# Mutating a minibinder against a DUF2299 protein

The target, a DUF2299 domain-containing protein from a Candidatus Bathyarchaeota archaeon: MGSDSEEVKRLAELKARLHRKLEALREEAETIESIISIIDSILVTKSFKTAEVPRPTATPTVEAKPEEFMGQVFQLKASDGTLLARMYATDEEVRVVVEPDLNLYLSTPPFQSFLVNRILKAMEAKDRELVSSGQIPPERAFSFDVKVEGDVVKEIYVRNYRDKRRLRELRTSIRWTLEKMYEKQRI

The starting binder, 65 residues long: QLKFKNKKEAREFEAFLERMFDRAFRENPFEFPDDDDDEEDEYRFERFHDRVYNRAEEIFRRLNQ

The two are predicted to dock like this:
Amino acid sequence: MGSDSEEVKRLAELKARLHRKLEALREEAETIESIISIIDSILVTKSFKTAEVPRPTATPTVEAKPEEFMGQVFQLKASDGTLLARMYATDEEVRVVVEPDLNLYLSTPPFQSFLVNRILKAMEAKDRELVSSGQIPPERAFSFDVKVEGDVVKEIYVRNYRDKRRLRELRTSIRWTLEKMYEKQRI
Amino acid sequence: QLKFKNKKEAREFEAFLERMFDRAFRENPFEFPDDDDDEEDEYRFERFHDRVYNRAEEIFRRLNQ
Repeated sequence: MGSDSEEVKRLAELKARLHRKLEALREEAETIESIISIIDSILVTKSFKTAEVPRPTATPTVEAKPEEFMGQVFQLKASDGTLLARMYATDEEVRVVVEPDLNLYLSTPPFQSFLVNRILKAMEAKDRELVSSGQIPPERAFSFDVKVEGDVVKEIYVRNYRDKRRLRELRTSIRWTLEKMYEKQRI
Repeated sequence: QLKFKNKKEAREFEAFLERMFDRAFRENPFEFPDDDDDEEDEYRFERFHDRVYNRAEEIFRRLNQ
């Protein structure tokens, strides 16, 4: 119990200190790896010389009225309960009407980087491939429009989402995107 | 949580965030499964994208200090 007990206690304390240091080093390594990944991404971009940044198609084309709606209505809410938008979904179309009091700007992340470029454009690109291979006719291909007044997003309109999984993905991704935009614009 | 000082900073973060989502999609794309467990699937979706977003914020802040 004497010196053996004290030595075991000292070794346990050393082990605990080394574990904390190891964990801190692991966190730092993750950060550095992430930075390296970003630098690599920037180096690739400079090698290809990006000539233009694609502009979002901000032409509002949505004209349907919700008064005679025949489908499902989803309320898209932030985690604090704030209503962000109403989503009106039929079998083939989705209309998202953003709450006017929020004034969510088109330029607010992650609207462009995620919702437009990752979700909406990916569904559009998938369907272009299906049209090209003859699996669906062009009139059945996914398309979307964003209605903007000034810099403010007013509506998101989707045609030909074609299946339940896409509808669920649209609902979830739009709600998440609007919530993140809302968080960035709240003071 | 990152708040933007001006429109230029917001645009820079947006461009950075786009690269982060592009990388995340190539390395570990999220897809909704075909089963009917909607609550868990939506939760997993949001946590995945929260993780990417929060990592991007942290890195962007460190690179711009």

The binder's two helices, joined by an acidic loop, face two stretches of the target, Ser107 to Ile119 and Lys164 to Lys184. This mostly helical site mixes prolines and aromatic rings with arginines and lysines. Residues numbered above 100 belong to the target, and lower numbers are the binder's unless stated otherwise.

All structures and binding effects here are model predictions, and experiments might show something different. Each mutant is compared with its parent, the best design up to that point.

## Arg23 to serine, Leu63 to tryptophan

With serine in place of Arg23 and tryptophan in place of Leu63, the binder is predicted to hold the target far more loosely. The model cannot place this mutant reliably. In the parent, Arg23 only grazes the target's Ser37 and Leu63 has no lasting partner, so the contacts don't explain the loss.

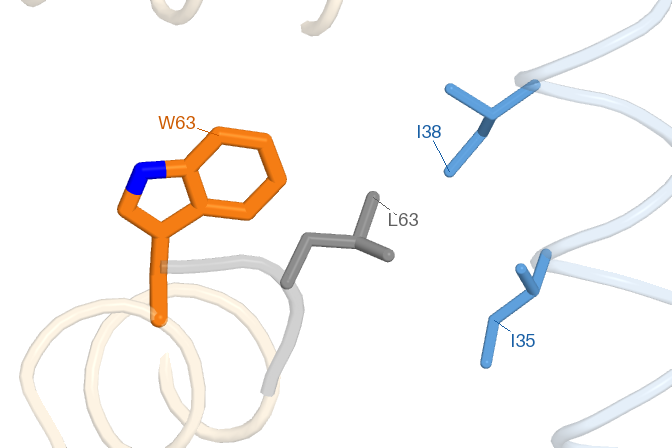
Tryptophan in place of Leu63 near the target's Ile35 and Ile38, with the old side chain gray, the new one orange and target residues blue. In every panel, a dashed line is a polar contact in that particular model; the text follows the consensus of the predictions, so the two can differ.

## Glu14 to leucine, Phe45 to valine

The predicted effect of leucine in place of Glu14 and valine in place of Phe45 is a large drop in binding, with no dependable placement. Glu14 normally lies against Pro109, Gln112 and Ser113, hydrogen bonding to the serine's side chain and backbone, while Phe45 covers Phe114, Thr172 and Ser173. Leucine cannot make those bonds and valine is much smaller than phenylalanine, so either could be responsible.

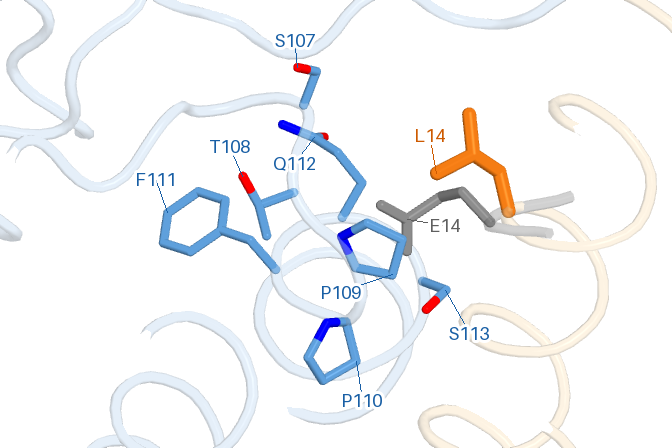
Leucine in place of Glu14, with target residues Ser107 to Ser113.

## Phe21 to alanine

For alanine in place of Phe21, the model expects binding to fall sharply, and it finds no convincing complex. The parent's ring, on the first helix, rests against Phe114, Arg118 and Trp176, linking both stretches of the site. A lone methyl group probably leaves that largely hydrophobic space unfilled.

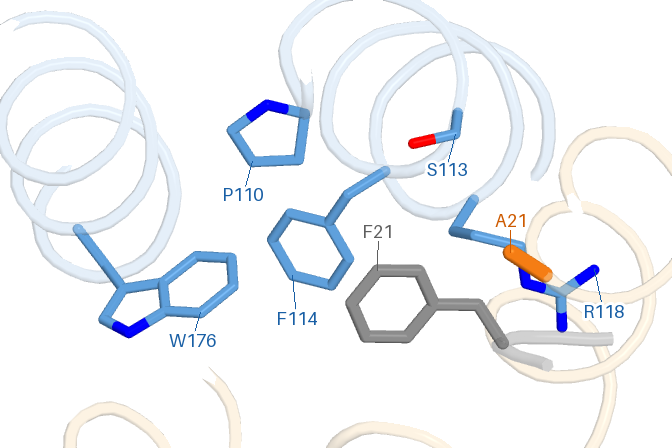
Alanine in place of Phe21, with the target's Phe114, Arg118 and Trp176.

## Phe4 to aspartate, Arg23 to asparagine

Once aspartate replaces Phe4 and asparagine replaces Arg23, predicted binding is far weaker and the binder's position becomes uncertain. Phe4, near the N-terminus, leans on Pro109 and Lys184, and a short, charged side chain is a poor substitute against proline. Still, both mutants that alter Arg23 fare badly, so that change cannot be dismissed.

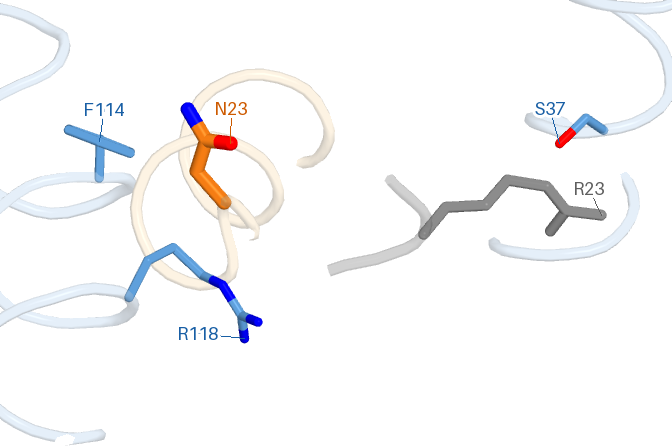
Asparagine in place of Arg23, with the target's Ser37, Phe114 and Arg118.

## Glu46 to proline

Against the parent, proline in place of Glu46 brings a large predicted reduction in binding and leaves no trustworthy arrangement. Glu46 forms a salt bridge with Arg175 and touches Trp176. It also sits within the second helix, where proline, lacking a backbone amide hydrogen, likely distorts a segment carrying many contacts.

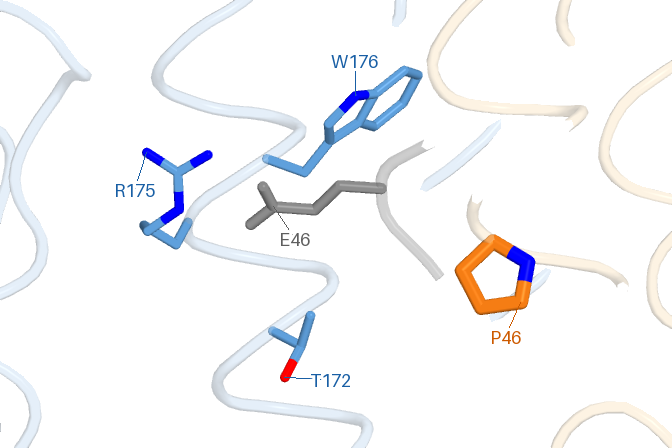
Proline in place of Glu46, with the target's Thr172, Arg175 and Trp176.

## Arg19 to alanine, Pro33 to serine

For alanine in place of Arg19 and serine in place of Pro33, the model expects a steep fall in binding and cannot settle on a complex. Arg19 has no regular target partner. Pro33, in the loop, bonds to Arg168 through its backbone, which serine could also do. These contacts offer no clear explanation.

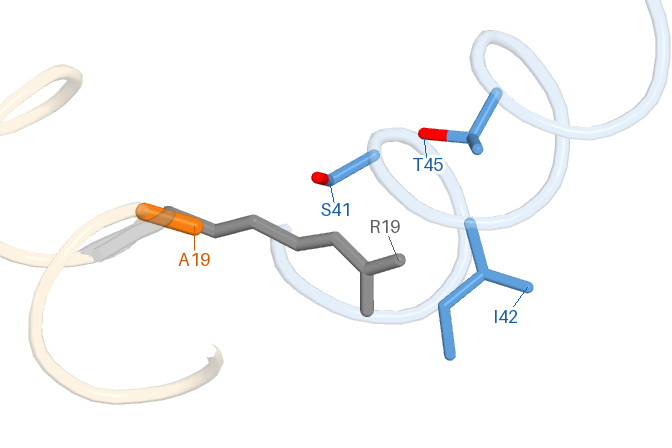
Alanine in place of Arg19, with the target's Ser41, Ile42 and Thr45.

## Leu17 to isoleucine, Leu63 to lysine

With isoleucine in place of Leu17 and lysine in place of Leu63, the binder is predicted to attach more loosely. Leu17 sits against Pro110, whereas isoleucine only brushes Ser113, perhaps because it branches closer to the backbone.

The binder moves, and the previously unengaged position 63 now touches the target's Glu27 and forms a salt bridge with its Glu30. Met20 and Arg23 also find partners in that region, but these extra contacts are not enough to displace the parent.

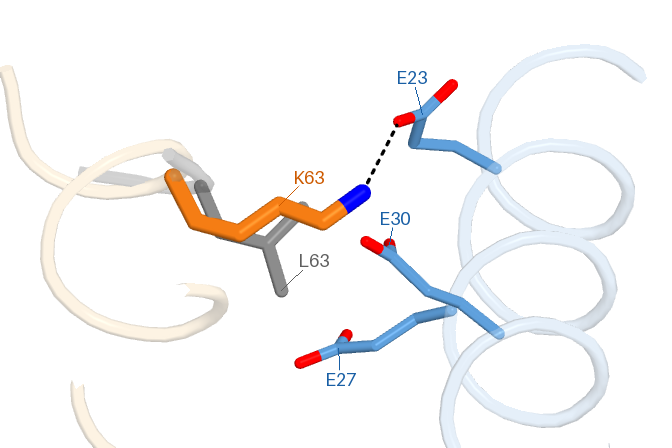
Lysine in place of Leu63, with the target's Glu23, Glu27 and Glu30.

## Asp41 to glutamate, Phe45 to tyrosine

The computed effect of glutamate in place of Asp41 and tyrosine in place of Phe45 is an improvement in binding. Tyr45 keeps the ring's contacts with Phe114, Thr172 and Ser173 and adds a hydrogen bond to Glu169. Glu41 loses aspartate's salt bridge with Arg168, but as the binder resettles, Glu42 picks one up and Phe32's backbone bonds to Arg165.

The new hydroxyl is a plausible contributor, though neither mutation is tested alone. This mutant becomes the parent.

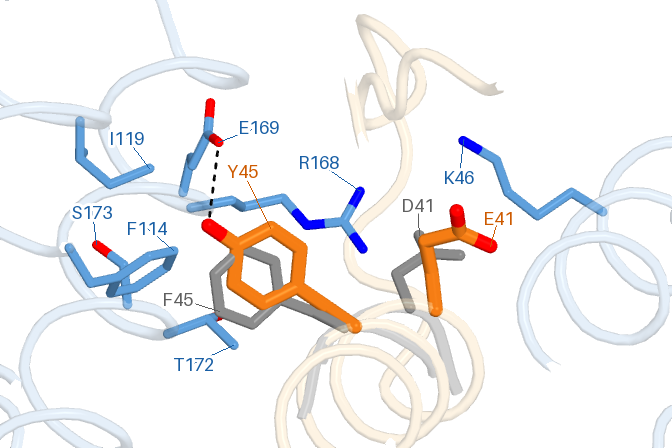
Tyrosine in place of Phe45 and glutamate in place of Asp41, with target residues including Phe114, Arg168, Glu169, Thr172 and Ser173.

## Glu46 to glutamine

For glutamine in place of Glu46, the model expects binding to fall. Glutamine still lies against Thr172 and Trp176 and gains a bond to Thr172's backbone, but the salt bridge with Arg175 becomes a hydrogen bond. The lost charge may matter, or the accompanying movement of the binder may. The parent keeps glutamate.

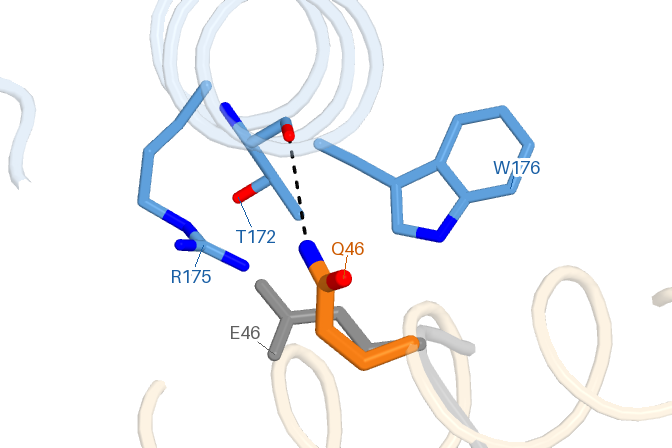
Glutamine in place of Glu46, with the target's Thr172, Arg175 and Trp176.

## Phe48 to tyrosine

Once tyrosine replaces Phe48, predicted binding is far looser, with no credible docking. Phe48, on the second helix, makes no consistent target contact, so the interface gives no reason. The added hydroxyl might disturb the binder's own packing.

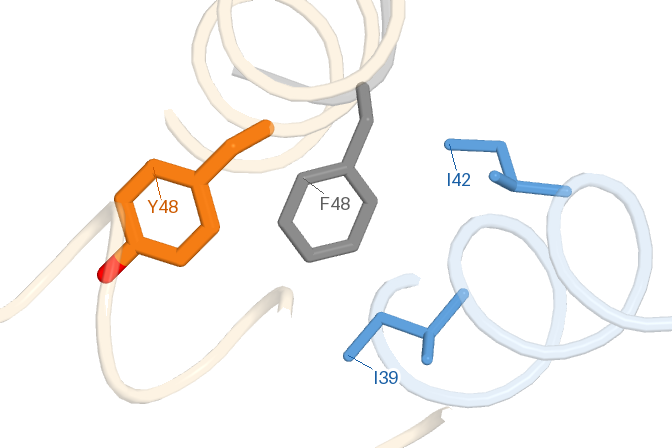
Tyrosine in place of Phe48, with the target's Ile39 and Ile42.

## His49 to leucine

Relative to the parent, leucine in place of His49 improves predicted binding. Both side chains nestle against Phe114 and Trp176, and nonpolar leucine probably suits those aromatic faces better than polar histidine. Nearby, Tyr45 leaves Glu169 and hydrogen bonds to Ser173 instead. Leu49 is carried forward.

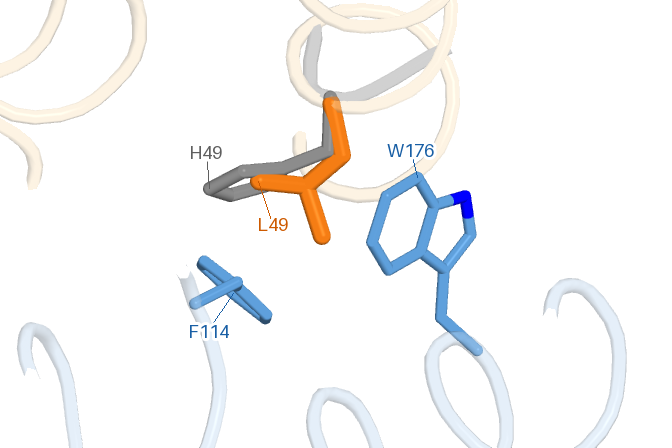
Leucine in place of His49, with the target's Phe114 and Trp176.

## Ala15 to glutamate, Glu46 to valine

For glutamate in place of Ala15 and valine in place of Glu46, the model expects binding to hold about level. Position 15 loses a faint contact with the target's Ser41. Valine gives up the Arg175 salt bridge and only skims Thr172, Arg175 and Trp176.

That bridge therefore looks dispensable in this mutant, and charge alone may not explain the glutamine result. The parent is unchanged.

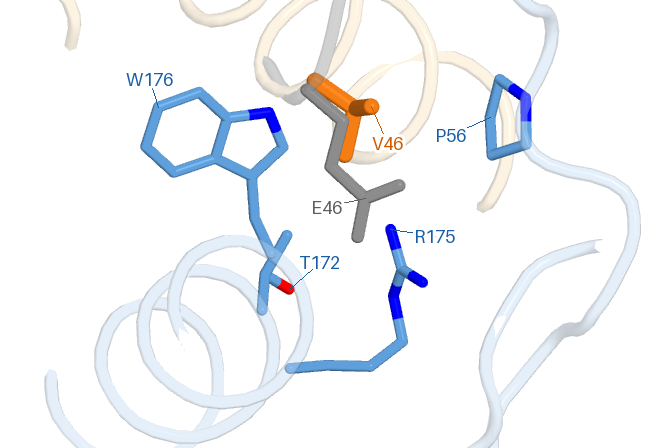
Valine in place of Glu46, with the target's Thr172, Arg175 and Trp176.

## Phe13 to tyrosine

With tyrosine in place of Phe13, the binder is predicted to bind much as before. Either ring rests on Pro109. The binder repositions, bringing Tyr53 against Lys180, while Leu2 loses its backbone bond to Lys184 and Phe4 leaves Pro109 and Lys184. With no net benefit, Phe13 stays.

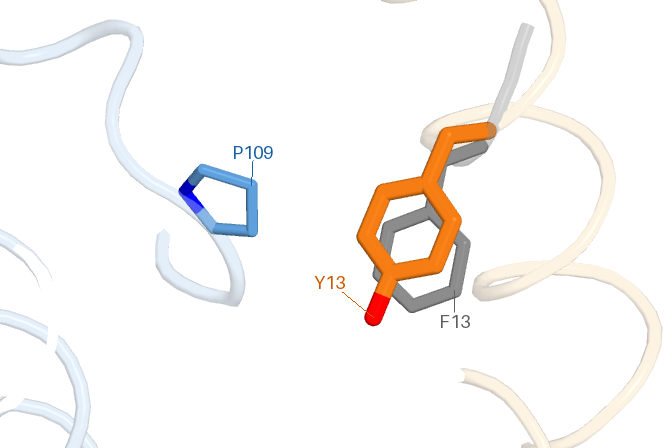
Tyrosine in place of Phe13, with the target's Pro109.

## Gln1 to serine, Glu42 to valine

The modelled effect of serine in place of Gln1 and valine in place of Glu42 is roughly neutral. Ser1 gains a glancing contact with Lys184. Valine forfeits salt bridges with Arg168 and Arg171, only brushing Arg168 and Thr172. Tyr45 also eases off Ser173, and Phe16 off the target's Ile38.

The contacts don't show why this costs so little, although exposed salt bridges often contribute only modestly. Neither mutation is kept.

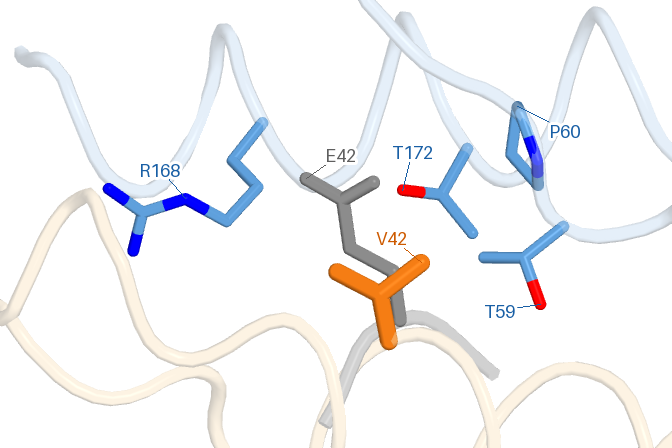
Valine in place of Glu42, with target residues including Arg168 and Thr172.

## Ala10 to glutamate, Pro33 to serine

For glutamate in place of Ala10 and serine in place of Pro33, the model expects binding to rise. Glu10 reaches along Pro109, which alanine hardly meets. Ser33 makes a backbone hydrogen bond to Arg168, where this parent's proline has only light contact. The binder shifts, Glu41 gains a salt bridge with Arg168, and Leu63 leaves the target's Ile35.

Both mutations are kept, and their contributions cannot be separated. Ser33 also appears in the earlier, much poorer mutant with Ala19, so its partner mutation or its parent seems to matter.

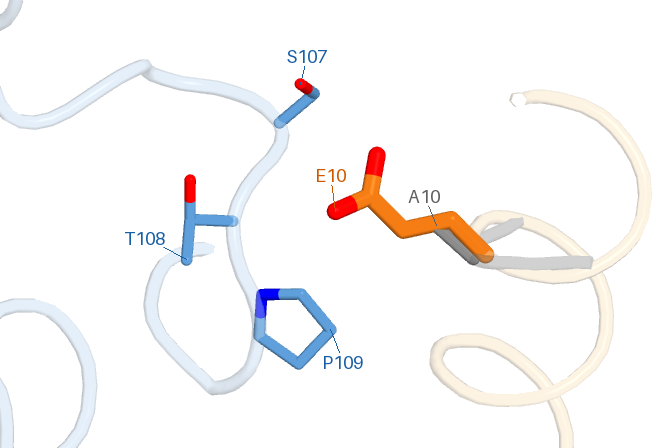
Glutamate in place of Ala10, with the target's Ser107, Thr108 and Pro109.

## Glu18 to serine

Once serine replaces Glu18, predicted binding is about the same. The shorter side chain still meets Ser113 but loses Asn117, hydrogen bond included. As the binder adjusts, Glu14 leaves Gln112 and Glu10 bonds to Ser107, which may compensate. The parent retains Glu18.

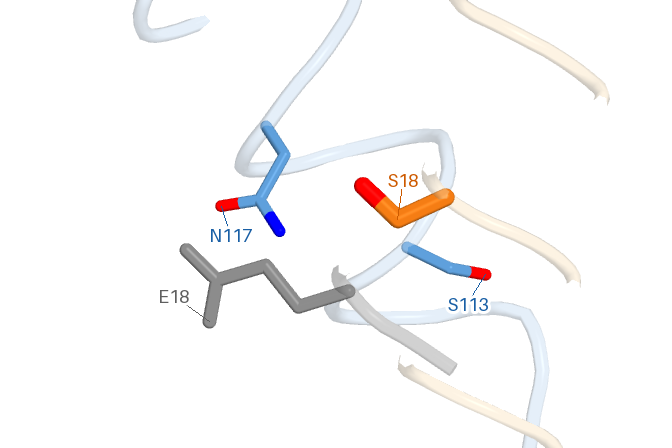
Serine in place of Glu18, with the target's Ser113 and Asn117.

## The resulting design

The best design overall carries Glu10, Ser33, Glu41, Tyr45 and Leu49. Its predicted binding is far better than the starting binder's, and the model is confident in its interface.

Its sequence: QLKFKNKKEEREFEAFLERMFDRAFRENPFEFSDDDDDEEEEYRYERFLDRVYNRAEEIFRRLNQ

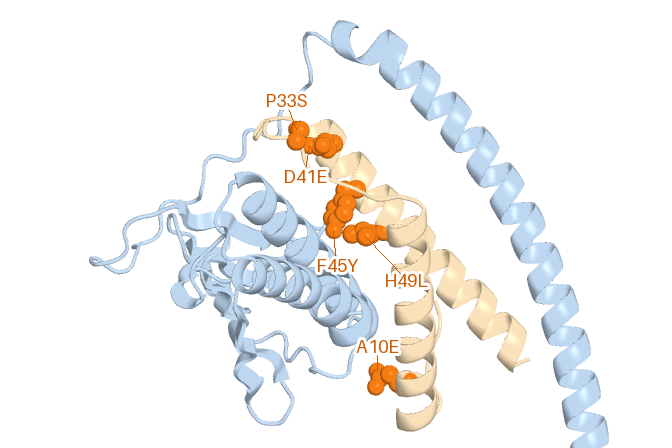
The final complex, with the target pale blue, the binder pale orange and side chains that differ from the start as orange spheres.

## What this target wants

The predictions favor hydrophobic cover over the target's Phe114 and Trp176. The clearest evidence is for a large ring at binder position 21 and leucine rather than histidine at 49, with Phe25 and Tyr53 alongside. Tyrosine at 45 suits Thr172 and Ser173, offering both a ring and a hydroxyl.

Around Pro109 and Pro110, the favored design uses Phe4, an aromatic ring at 13, Leu17 and the long side chain of Glu10, while Glu14 hydrogen bonds to Ser113. Much of this support comes from paired mutations, so it is less certain.

Acidic side chains at 22, 34, 41, 42, 46, 50 and 57 meet the target's arginines and lysines, and the loop's backbone bonds to Arg165 and Arg168. Not every bridge appears necessary, since mutants with valine at 42 or 46 hold their predicted binding.

The predictions argue against shrinking Phe21, putting proline or glutamine at 46, or adding a hydroxyl to Phe48. They also suggest care with Arg19, Arg23 and Leu63, which have little target contact in the starting design, yet are changed only in mutants that fare worse.